# Fitting a nanobody to the exposed strands of an AAA-ATPase-like domain

Exposed β-strands pose a double chemical problem. Their aromatic and aliphatic side chains offer greasy surface to cover, while any unpaired backbone groups need hydrogen-bond partners once water is displaced. A binder must accommodate both with the same few loops.

Here the target is an AAA-ATPase-like domain-containing protein from Bacteroidales, possibly just one domain of it, and the binder is a nanobody. All structures and effects described below are computed predictions, and binding has not been measured.

Target sequence: MDCIVETPDYIYIFEFKLDGTADEALRQIEEKGYARPYESDERTLYKIGVSFSSQTGTIDGWKMQG

Starting nanobody: QVQLVESGGGLVQTGGSLRLSCAASGRTSSIIAMGWFRQAPGKEREFVSSILVPIGLTFYANSVKGRFTISRDNAKNTVYLQMNSLKAEDTAVYYCAAIRLSPDVDSSEESYAYWGQGTQVTVSS

Predicted starting complex, target first:
């Protein structure tokens, strides 16, 4: 789990994958249960997987899952 | 109900610089990402740059990396595109766009729900 951002209305869980896919990052959030501490929180929680490439040094993209 | 208004376009010589602005108004708290696309005559619209708002992560097309810089003023809900070392190939209508926070959106162009009317950038030699 790389980063959690909390706002008054939302919780965002970010996972980054080097040389992988945004879907792989999202799967890791799910498999590792990073959202579990927030089960009773009333705010809407979003999971965001971000992928980037070591060859280009750039971010390939991101995908959100609610 | 988000409105995006671009400004800062114009005519500039090769090698010059321009700064585009995009002011967002309305329900701006629902915006998860903002970005810039461009379309030259006879070509498909293409991604230029974007920012993922919660963490400020920036993205660039390879054709502009190192020359363009995106930034955001959170207090004003305004995004900027600083365009340096402009080339003739950069001539296009530049569109500001935004992704609304909702399940299953991603970084692709199809996720952008809000679009400005565009601002013309013309690079001449």
């Amino acid at each position: 789990m790389d980063c959690i951002v909390e706002t008054p209305d939302y919780i965002y869980i970010f996972e980054f994958k080097l040389d992988g896919t945004a879907d792989e990052a999202l799967r890791q959030i799910e498999e590792k249960g990073y959202a579990r501490p927030y089960e009773s929180d009333e705010r809407t929680l979003y999971k965001i997987g971000v992928s980037f490439s070591s060859q280009t040094g750039t971010i390939d993209g991101w995908k959100m899952q609610g | 109900q988000v409105q995006l208004v671009e400004s800062g376009g114009g005519l500039v010589q090769t090698g010059g610089s321009l700064r585009l602005s995009c002011a967002a108004s309305g329900r701006t708290s629902s915006i998860i990402a903002m970005g810039w696309f461009r379309q030259a005559p006879g070509k498909e619209r293409e991604f230029v740059s974007s920012i993922l708002v919660p963490i400020g992560l920036t993205f660039y097309a390879n054709s502009v990396k190192g020359r363009f810089t995106i930034s955001r003023d959170n207090a004003k809900n305004t995004v900027y595109l600083q365009m340096n070392s402009l080339k003739a190939e950069d001539t296009a209508v530049y569109y500001c766009a935004a992704i609304r926070l909702s399940p299953d959106v991603d970084s692709s162009e199809e996720s952008y729900a809000y679009w400005g009317q565009g601002t013309q950038v013309t690079v001449s030699s």

Residues are numbered sequentially along each chain, without an antibody numbering scheme. Each mutant is built from and compared with the reference, meaning the best design so far. Substitutions are always in the nanobody.

## Ile99Trp

Replacing Ile99 in CDR3 with tryptophan is expected to reduce affinity greatly. The isoleucine rests against the target's Trp62, whereas the mutant cannot be placed on the target with confidence. A rigid double ring probably needs more room than this position offers. The starting design remains the reference.

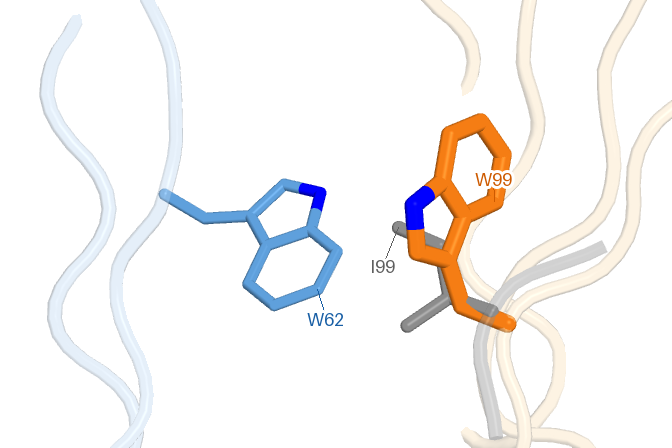
Ile99Trp superimposed on the reference pose near target Trp62, with the old side chain gray, the new one orange and the target's residues blue. These views use one predicted model apiece and draw its polar contacts as dashes; the text follows the consensus of the predictions, so the two can differ.

## Ile55Leu and Ser107Pro

This pair, in CDR2 and CDR3 respectively, leaves predicted affinity about the same. Ile55 touches only the target's Phe14, while leucine also reaches Cys3, Val5 and Phe16, and the nanobody's Leu57 gains target Val50.

Ser107 lies against target Gly61 and Trp62 and hydrogen-bonds to the Trp62 backbone. Proline, with neither an amide hydrogen nor a hydroxyl, retains only nonpolar contact with Trp62. The nanobody's Asp106 also leaves target Lys63. Gains in one loop may offset losses in the other, and neither substitution is kept.

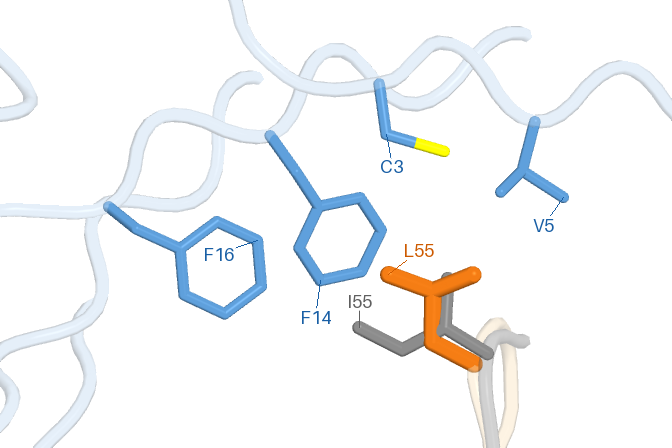
Ile55Leu with target Cys3, Val5, Phe14 and Phe16.

## Asp106Tyr and Ser107Thr

For these neighboring CDR3 substitutions, the predicted effect is strongly negative. In the reference, Asp106 meets target Lys63 and Ser107 pairs with the Trp62 backbone, but the mutant has no reliable binding geometry. Tyrosine removes a negative charge beside a lysine, and threonine adds a methyl group close to the target strand. Either could be responsible, and both are discarded.

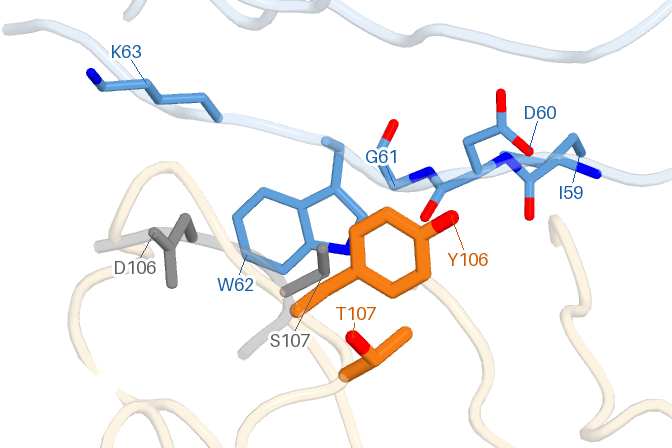
Asp106Tyr and Ser107Thr overlaid on the reference pose, along target residues Ile59 to Lys63.

## Ala33Leu and Asp106Glu

Combining Ala33Leu in CDR1 with Asp106Glu in CDR3 is expected to reduce affinity sharply. Ala33 only grazes the target's Trp62, Asp106 contacts its Lys63, and no convincing complex emerges once both are lengthened. Glutamate preserves the charge, so crowding by leucine is a plausible cause, though this mutant cannot separate the two. The reference stands.

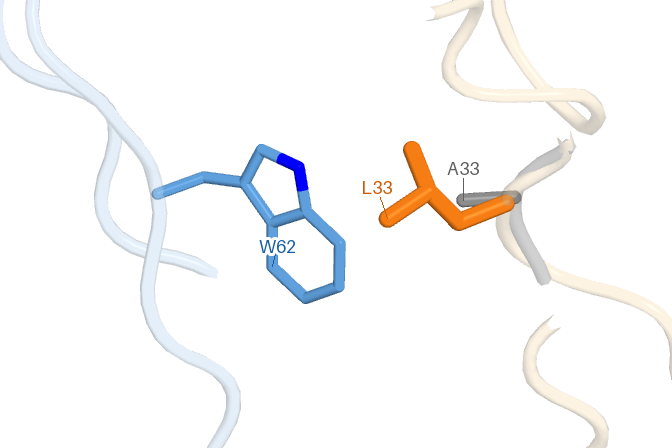
Ala33Leu near target Trp62, with the mutant laid over the reference pose.

## Ile32Phe and Pro103Lys

Together, Ile32Phe in CDR1 and Pro103Lys in CDR3 are expected to enhance affinity. Isoleucine reaches the target's Tyr12 and Met64. Phenylalanine keeps these and adds Phe14, Ile48 and Trp62, although the nanobody's Leu52 loses Phe14. A flat nonpolar ring seems well suited to bridging this aromatic-rich patch.

Pro103 merely brushes target Tyr46 and Gly66, while lysine settles against Gly66. The credit cannot be divided from this comparison, and both substitutions enter the new reference.

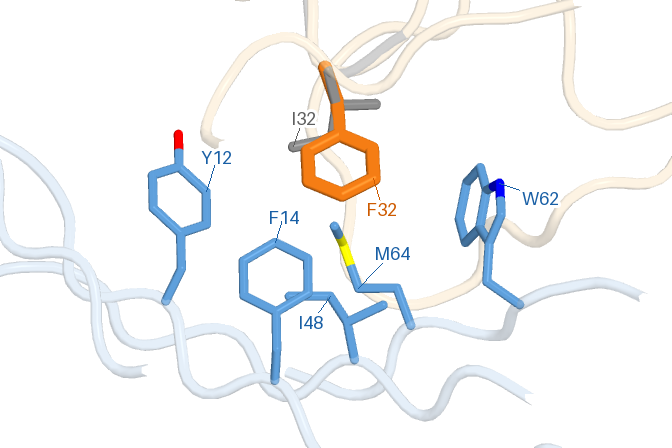
Ile32Phe among target Tyr12, Phe14, Ile48, Trp62 and Met64.

## Phe32His and Ser102Met

Predicted affinity falls steeply with histidine at CDR1 position 32 and methionine at CDR3 position 102. The mutant's placement is uncertain, so only the old contacts offer clues. Phe32 covers a hydrophobic patch, where histidine's polar nitrogens might be buried without partners. Ser102 skims target Tyr46 and Met64, and methionine there may add awkward bulk. Neither is retained.

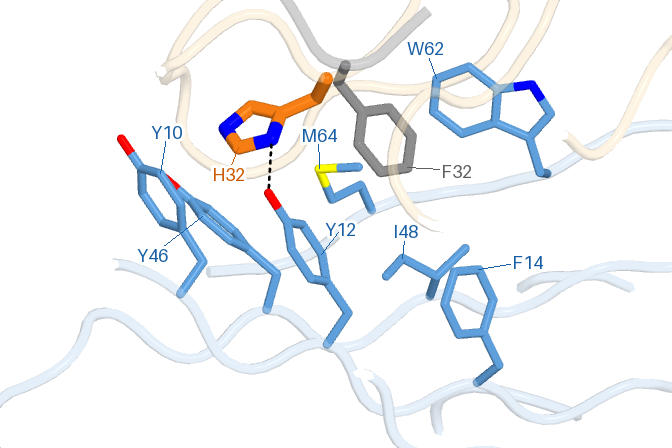
Phe32His with surrounding target residues, including Tyr12, Phe14, Trp62 and Met64.

## Ile99Leu and Asp106Glu

Both CDR3 substitutions are conservative, yet their predicted effect is strongly negative. Leu99 still touches the target's Trp62, Glu106 still touches its Lys63, and the nanobody's Asp104 even gains a backbone hydrogen bond with target Met64. The contacts do not explain the result, and the reference is unchanged.

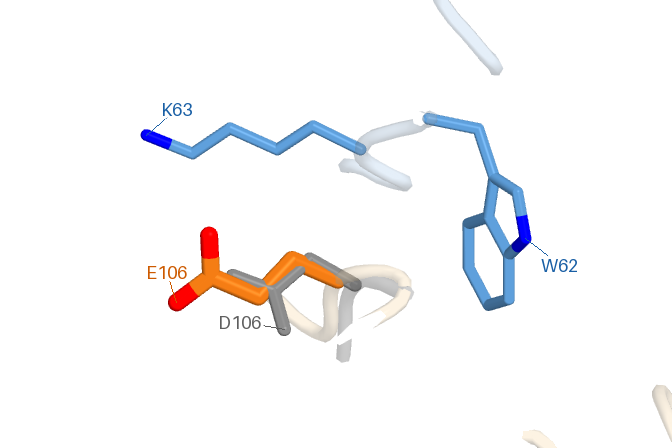
Asp106Glu beside target Trp62 and Lys63.

## Ser107Ile

On its own, Ser107Ile in CDR3 is expected to reduce affinity severely. Serine fits against target Gly61 and bonds to the Trp62 backbone, whereas isoleucine yields no dependable complex and is rejected.

Lost hydrogen bonding is probably not the whole explanation, since the proline mutant gives up those bonds and holds level. Isoleucine and the threonine tried earlier both branch at the β-carbon, which suggests that branching so near the target strand is poorly tolerated.

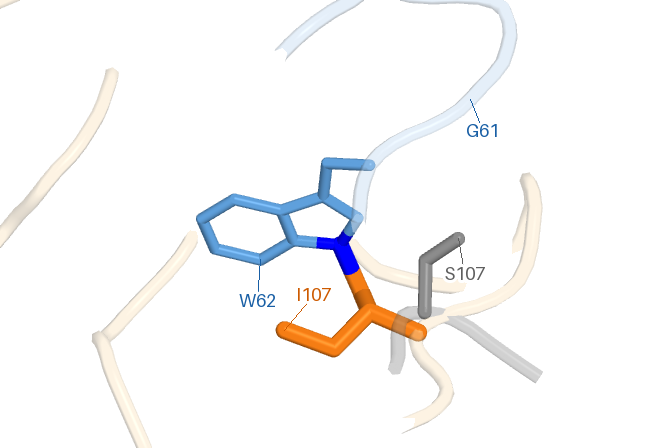
Ser107Ile next to target Gly61 and Trp62.

## Leu101Trp

A large loss of affinity is predicted when tryptophan replaces Leu101 in CDR3. Leucine nestles among the target's Tyr10, Tyr12, Tyr46 and Met64. Tryptophan loses Tyr10 despite its greater size, and the nanobody's Lys103 leaves target Gly66. The indole may be too large to seat properly among the tyrosines, and it is not adopted.

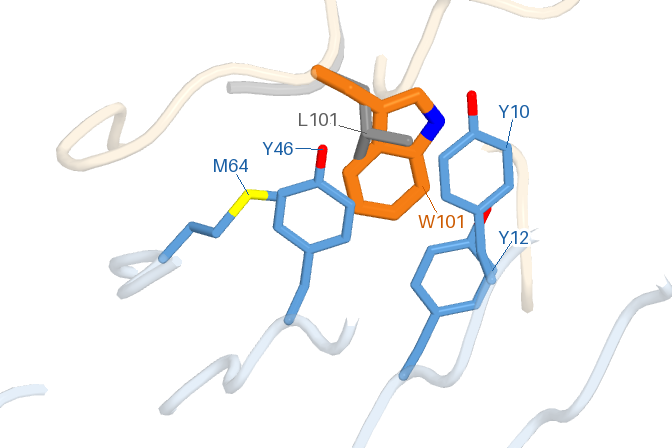
Leu101Trp with target Tyr10, Tyr12, Tyr46 and Met64.

## Lys103Leu and Val105Asn

The predicted effect of this CDR3 pair is negative and large. In the reference, Lys103 touches target Gly66, while Val105 lies against Trp62 and Met64 and forms a backbone hydrogen bond with Met64. The mutant has no trustworthy docked arrangement. Asparagine is polar and less inclined than valine to form a strand, so it could disturb both packing and pairing, although Leu103 may also contribute. Both are dropped.

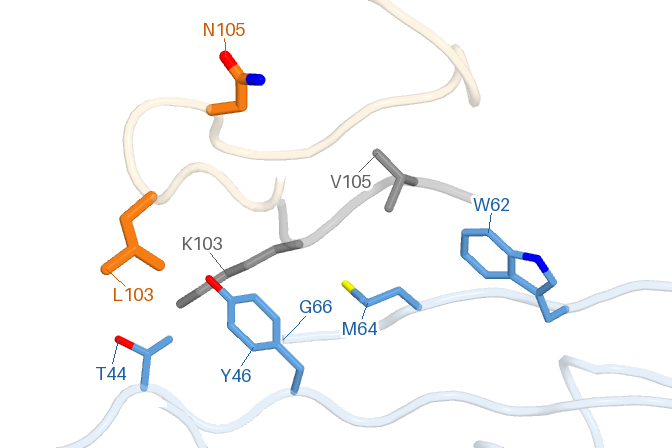
Lys103Leu and Val105Asn superimposed on the reference pose, near target Tyr46, Trp62, Met64 and Gly66.

## Phe32Leu

Leucine at CDR1 position 32 is expected to reduce affinity. It keeps the target's Trp62 and Met64 but gives up Tyr12, Phe14 and Ile48. Because this substitution is made alone, it shows that phenylalanine matters to the prediction. Hydrophobicity is apparently insufficient without the breadth of the ring, and Phe32 stays.

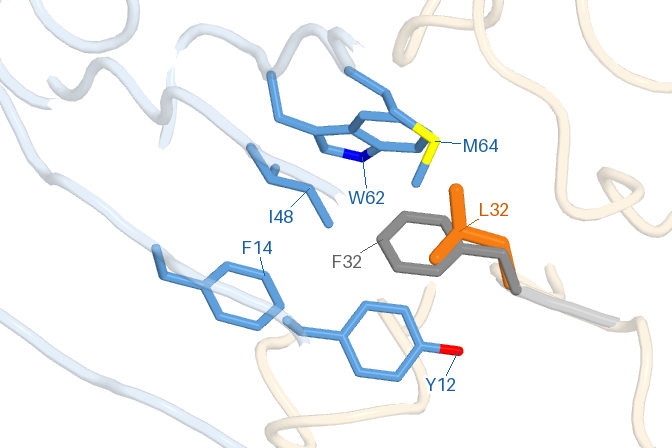
Phe32Leu facing target Tyr12, Phe14, Ile48, Trp62 and Met64.

## Ser29Thr

The predicted effect of Ser29Thr in CDR1 is neutral. Both residues make only glancing contact with the target's Tyr10, so the extra methyl group probably finds little to bury or obstruct. The reference keeps serine.

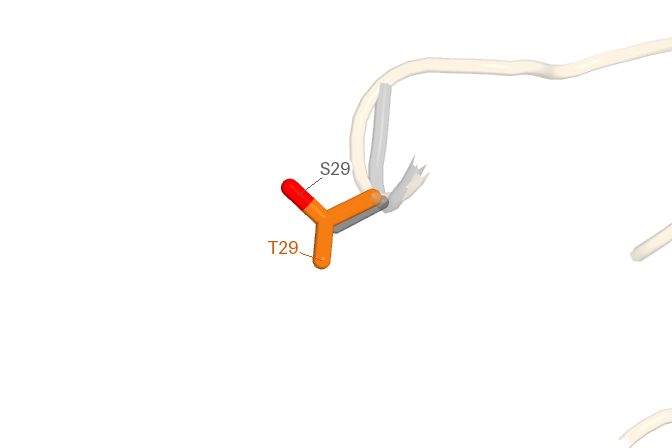
Ser29Thr, with no target residue near enough to be drawn.

## Thr58Gln

Changing the nanobody's Thr58 in CDR2 to glutamine is expected to leave affinity essentially unaltered. Either side chain lies at the fringe of target Ile59, and the longer amide finds no new partner. Threonine is retained.

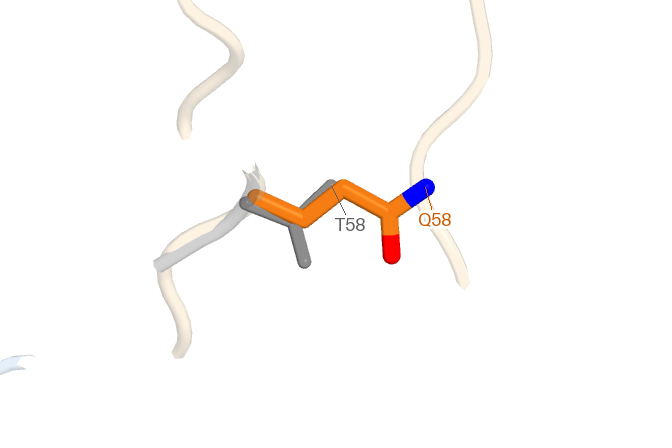
Thr58Gln, shown alone because no target residue lies close enough.

## Ser102Pro

For Ser102Pro in CDR3, the predicted effect is negative. Serine lightly touches target Tyr46 and Met64, and proline only Met64. So small a contact change explains little, but proline may restrict the loop to a less suitable shape. Serine remains.

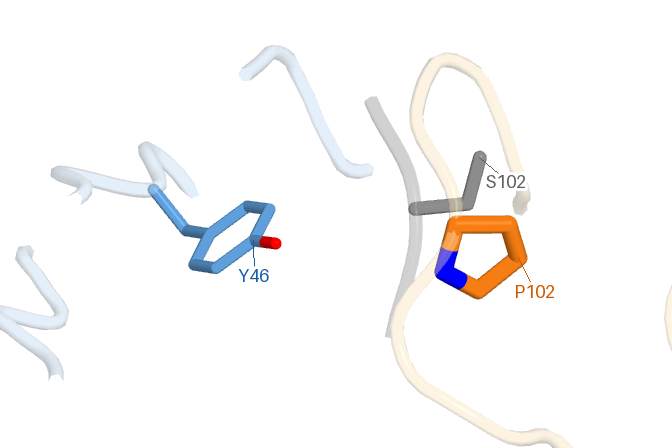
Ser102Pro near target Tyr46.

## Leu101Pro

Proline at CDR3 position 101 is expected to enhance affinity. It preserves leucine's contacts with target Tyr10, Tyr12, Tyr46 and Met64. Elsewhere, the nanobody's Pro54 gains target Val5 and its Lys103 loses Gly66.

Proline rings often stack well against tyrosines, and this one may also stiffen the loop in a useful shape. Together with the tryptophan result, this suggests a site that prefers compact nonpolar residues. The mutant becomes the reference.

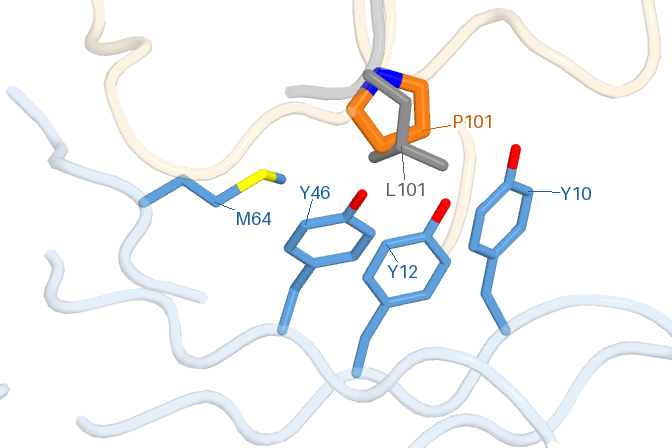
Leu101Pro among target Tyr10, Tyr12, Tyr46 and Met64.

## Phe59Tyr

Adding a hydroxyl to the nanobody's Phe59 in CDR2 has a positive predicted effect. The ring still lies against target Ile59 and Trp62, and the tyrosine now hydrogen-bonds to Trp62. The nanobody's framework residue Lys65 also gains a hydrogen bond to the backbone of target Thr56. The benefit probably comes from adding polar partners without sacrificing hydrophobic contact. Tyr59 joins the reference.

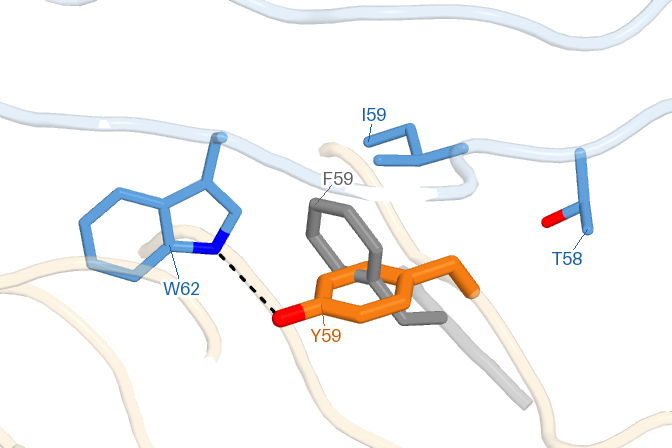
Phe59Tyr with target Thr58, Ile59 and Trp62.

## Ile55Pro

Ile55Pro in CDR2 is expected to reduce affinity. Proline still touches the target's Phe14, as isoleucine does, but the neighboring nanobody residue Pro54 loses that contact. Consecutive prolines may bend the loop away from its best fit, a constraint that the leucine tried earlier does not impose. Isoleucine is kept.

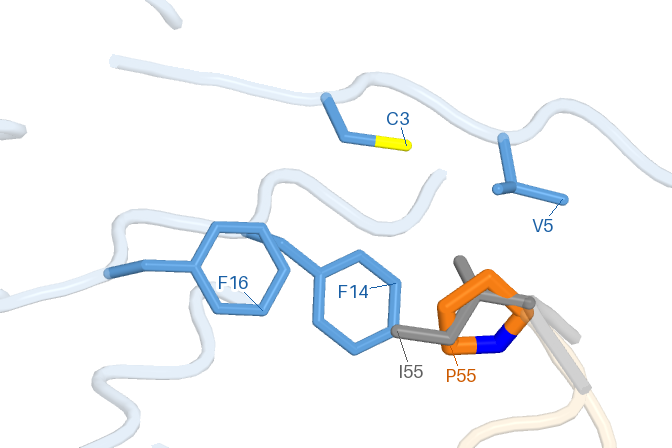
Ile55Pro with target Cys3, Val5, Phe14 and Phe16.

## Asp106Glu

Made alone, Asp106Glu in CDR3 has no appreciable predicted effect. Both acids contact the target's Lys63, and the reference keeps aspartate.

This result helps interpret the earlier double mutants containing Glu106. Their large predicted losses more likely arise from Ala33Leu and Ile99Leu, although the backgrounds differ. If so, even isoleucine's isomer fits poorly at position 99.

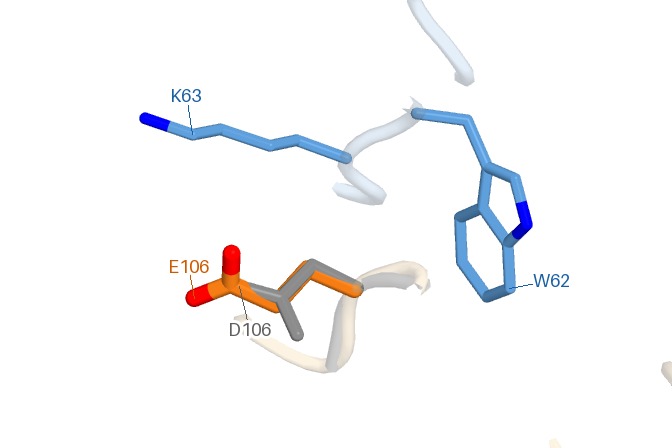
Asp106Glu alongside target Trp62 and Lys63.

## Phe32Ile and Tyr59Phe

Restoring the starting residues at CDR1 position 32 and CDR2 position 59 is expected to reduce affinity greatly. Ile32 keeps target Tyr12 and Met64 but loses Phe14, Ile48 and Trp62. The nanobody's Phe59 keeps its nonpolar contacts but cannot hydrogen-bond to Trp62, and the bond from its Lys65 to target Thr56 disappears. Leu52 of the nanobody regains target Phe14, evidently without compensating. The result agrees with the single substitutions at both positions, and the reference stands.

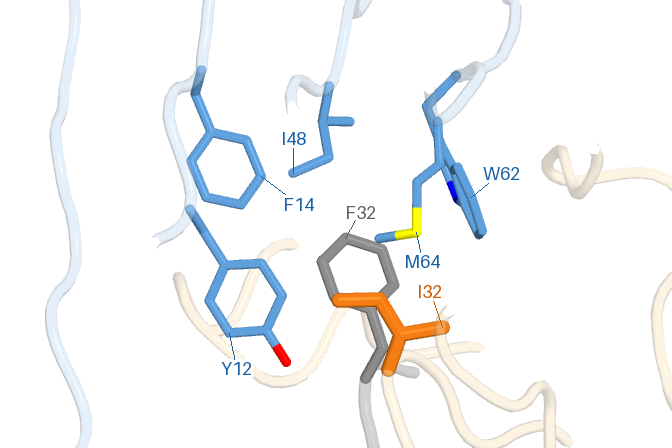
Phe32Ile with target Tyr12, Phe14, Ile48, Trp62 and Met64.

## The resulting design

The best design carries Ile32Phe, Phe59Tyr, Leu101Pro and Pro103Lys. Its predicted affinity is far higher than that of the starting nanobody, and its interface is modelled with confidence. The separate contribution of Lys103 remains unknown.

Final nanobody: QVQLVESGGGLVQTGGSLRLSCAASGRTSSIFAMGWFRQAPGKEREFVSSILVPIGLTYYANSVKGRFTISRDNAKNTVYLQMNSLKAEDTAVYYCAAIRPSKDVDSSEESYAYWGQGTQVTVSS

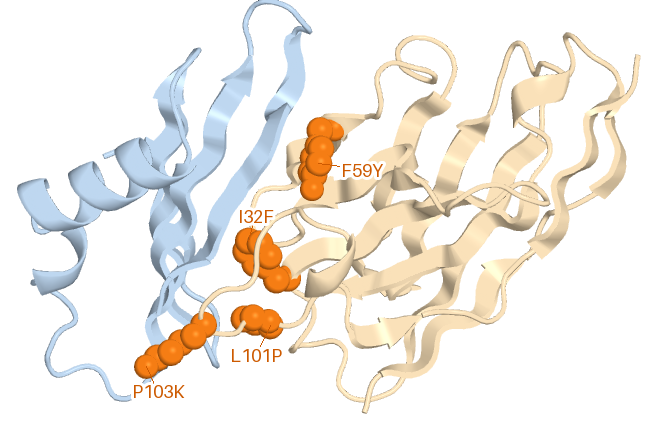
The final complex, with the target pale blue, the nanobody pale orange and the side chains that differ from the start shown as orange spheres.

## What this target asks of a binder

The predictions favor close coverage of the hydrophobic face around target Tyr12, Phe14, Trp62 and Met64. On the nanobody, this means a broad nonpolar ring at position 32, a compact proline at 101 among the target's tyrosines, and a tyrosine at 59 that both touches and hydrogen-bonds to Trp62. Its Leu52, Pro54, Ile55, Leu57 and Ile99 complete the nonpolar surface.

They also favor preserving the CDR3 segment that pairs with the target backbone at Trp62 and Met64, with nonpolar valine at 105, either acid at 106 beside target Lys63, and small serine at 107. The peripheral nanobody positions 29 and 58 appear indifferent to the polar replacements tried.

The substitutions to avoid, according to the predictions, are tryptophan at 99 or 101, aliphatic residues at 32, isoleucine at 107, and proline at 55 or 102. Double mutants cast less certain doubt on leucine at 33 or 99, histidine at 32, asparagine at 105 and threonine at 107. Throughout, the modelled interface favors a side chain whose shape matches its site over one that is simply larger or greasier.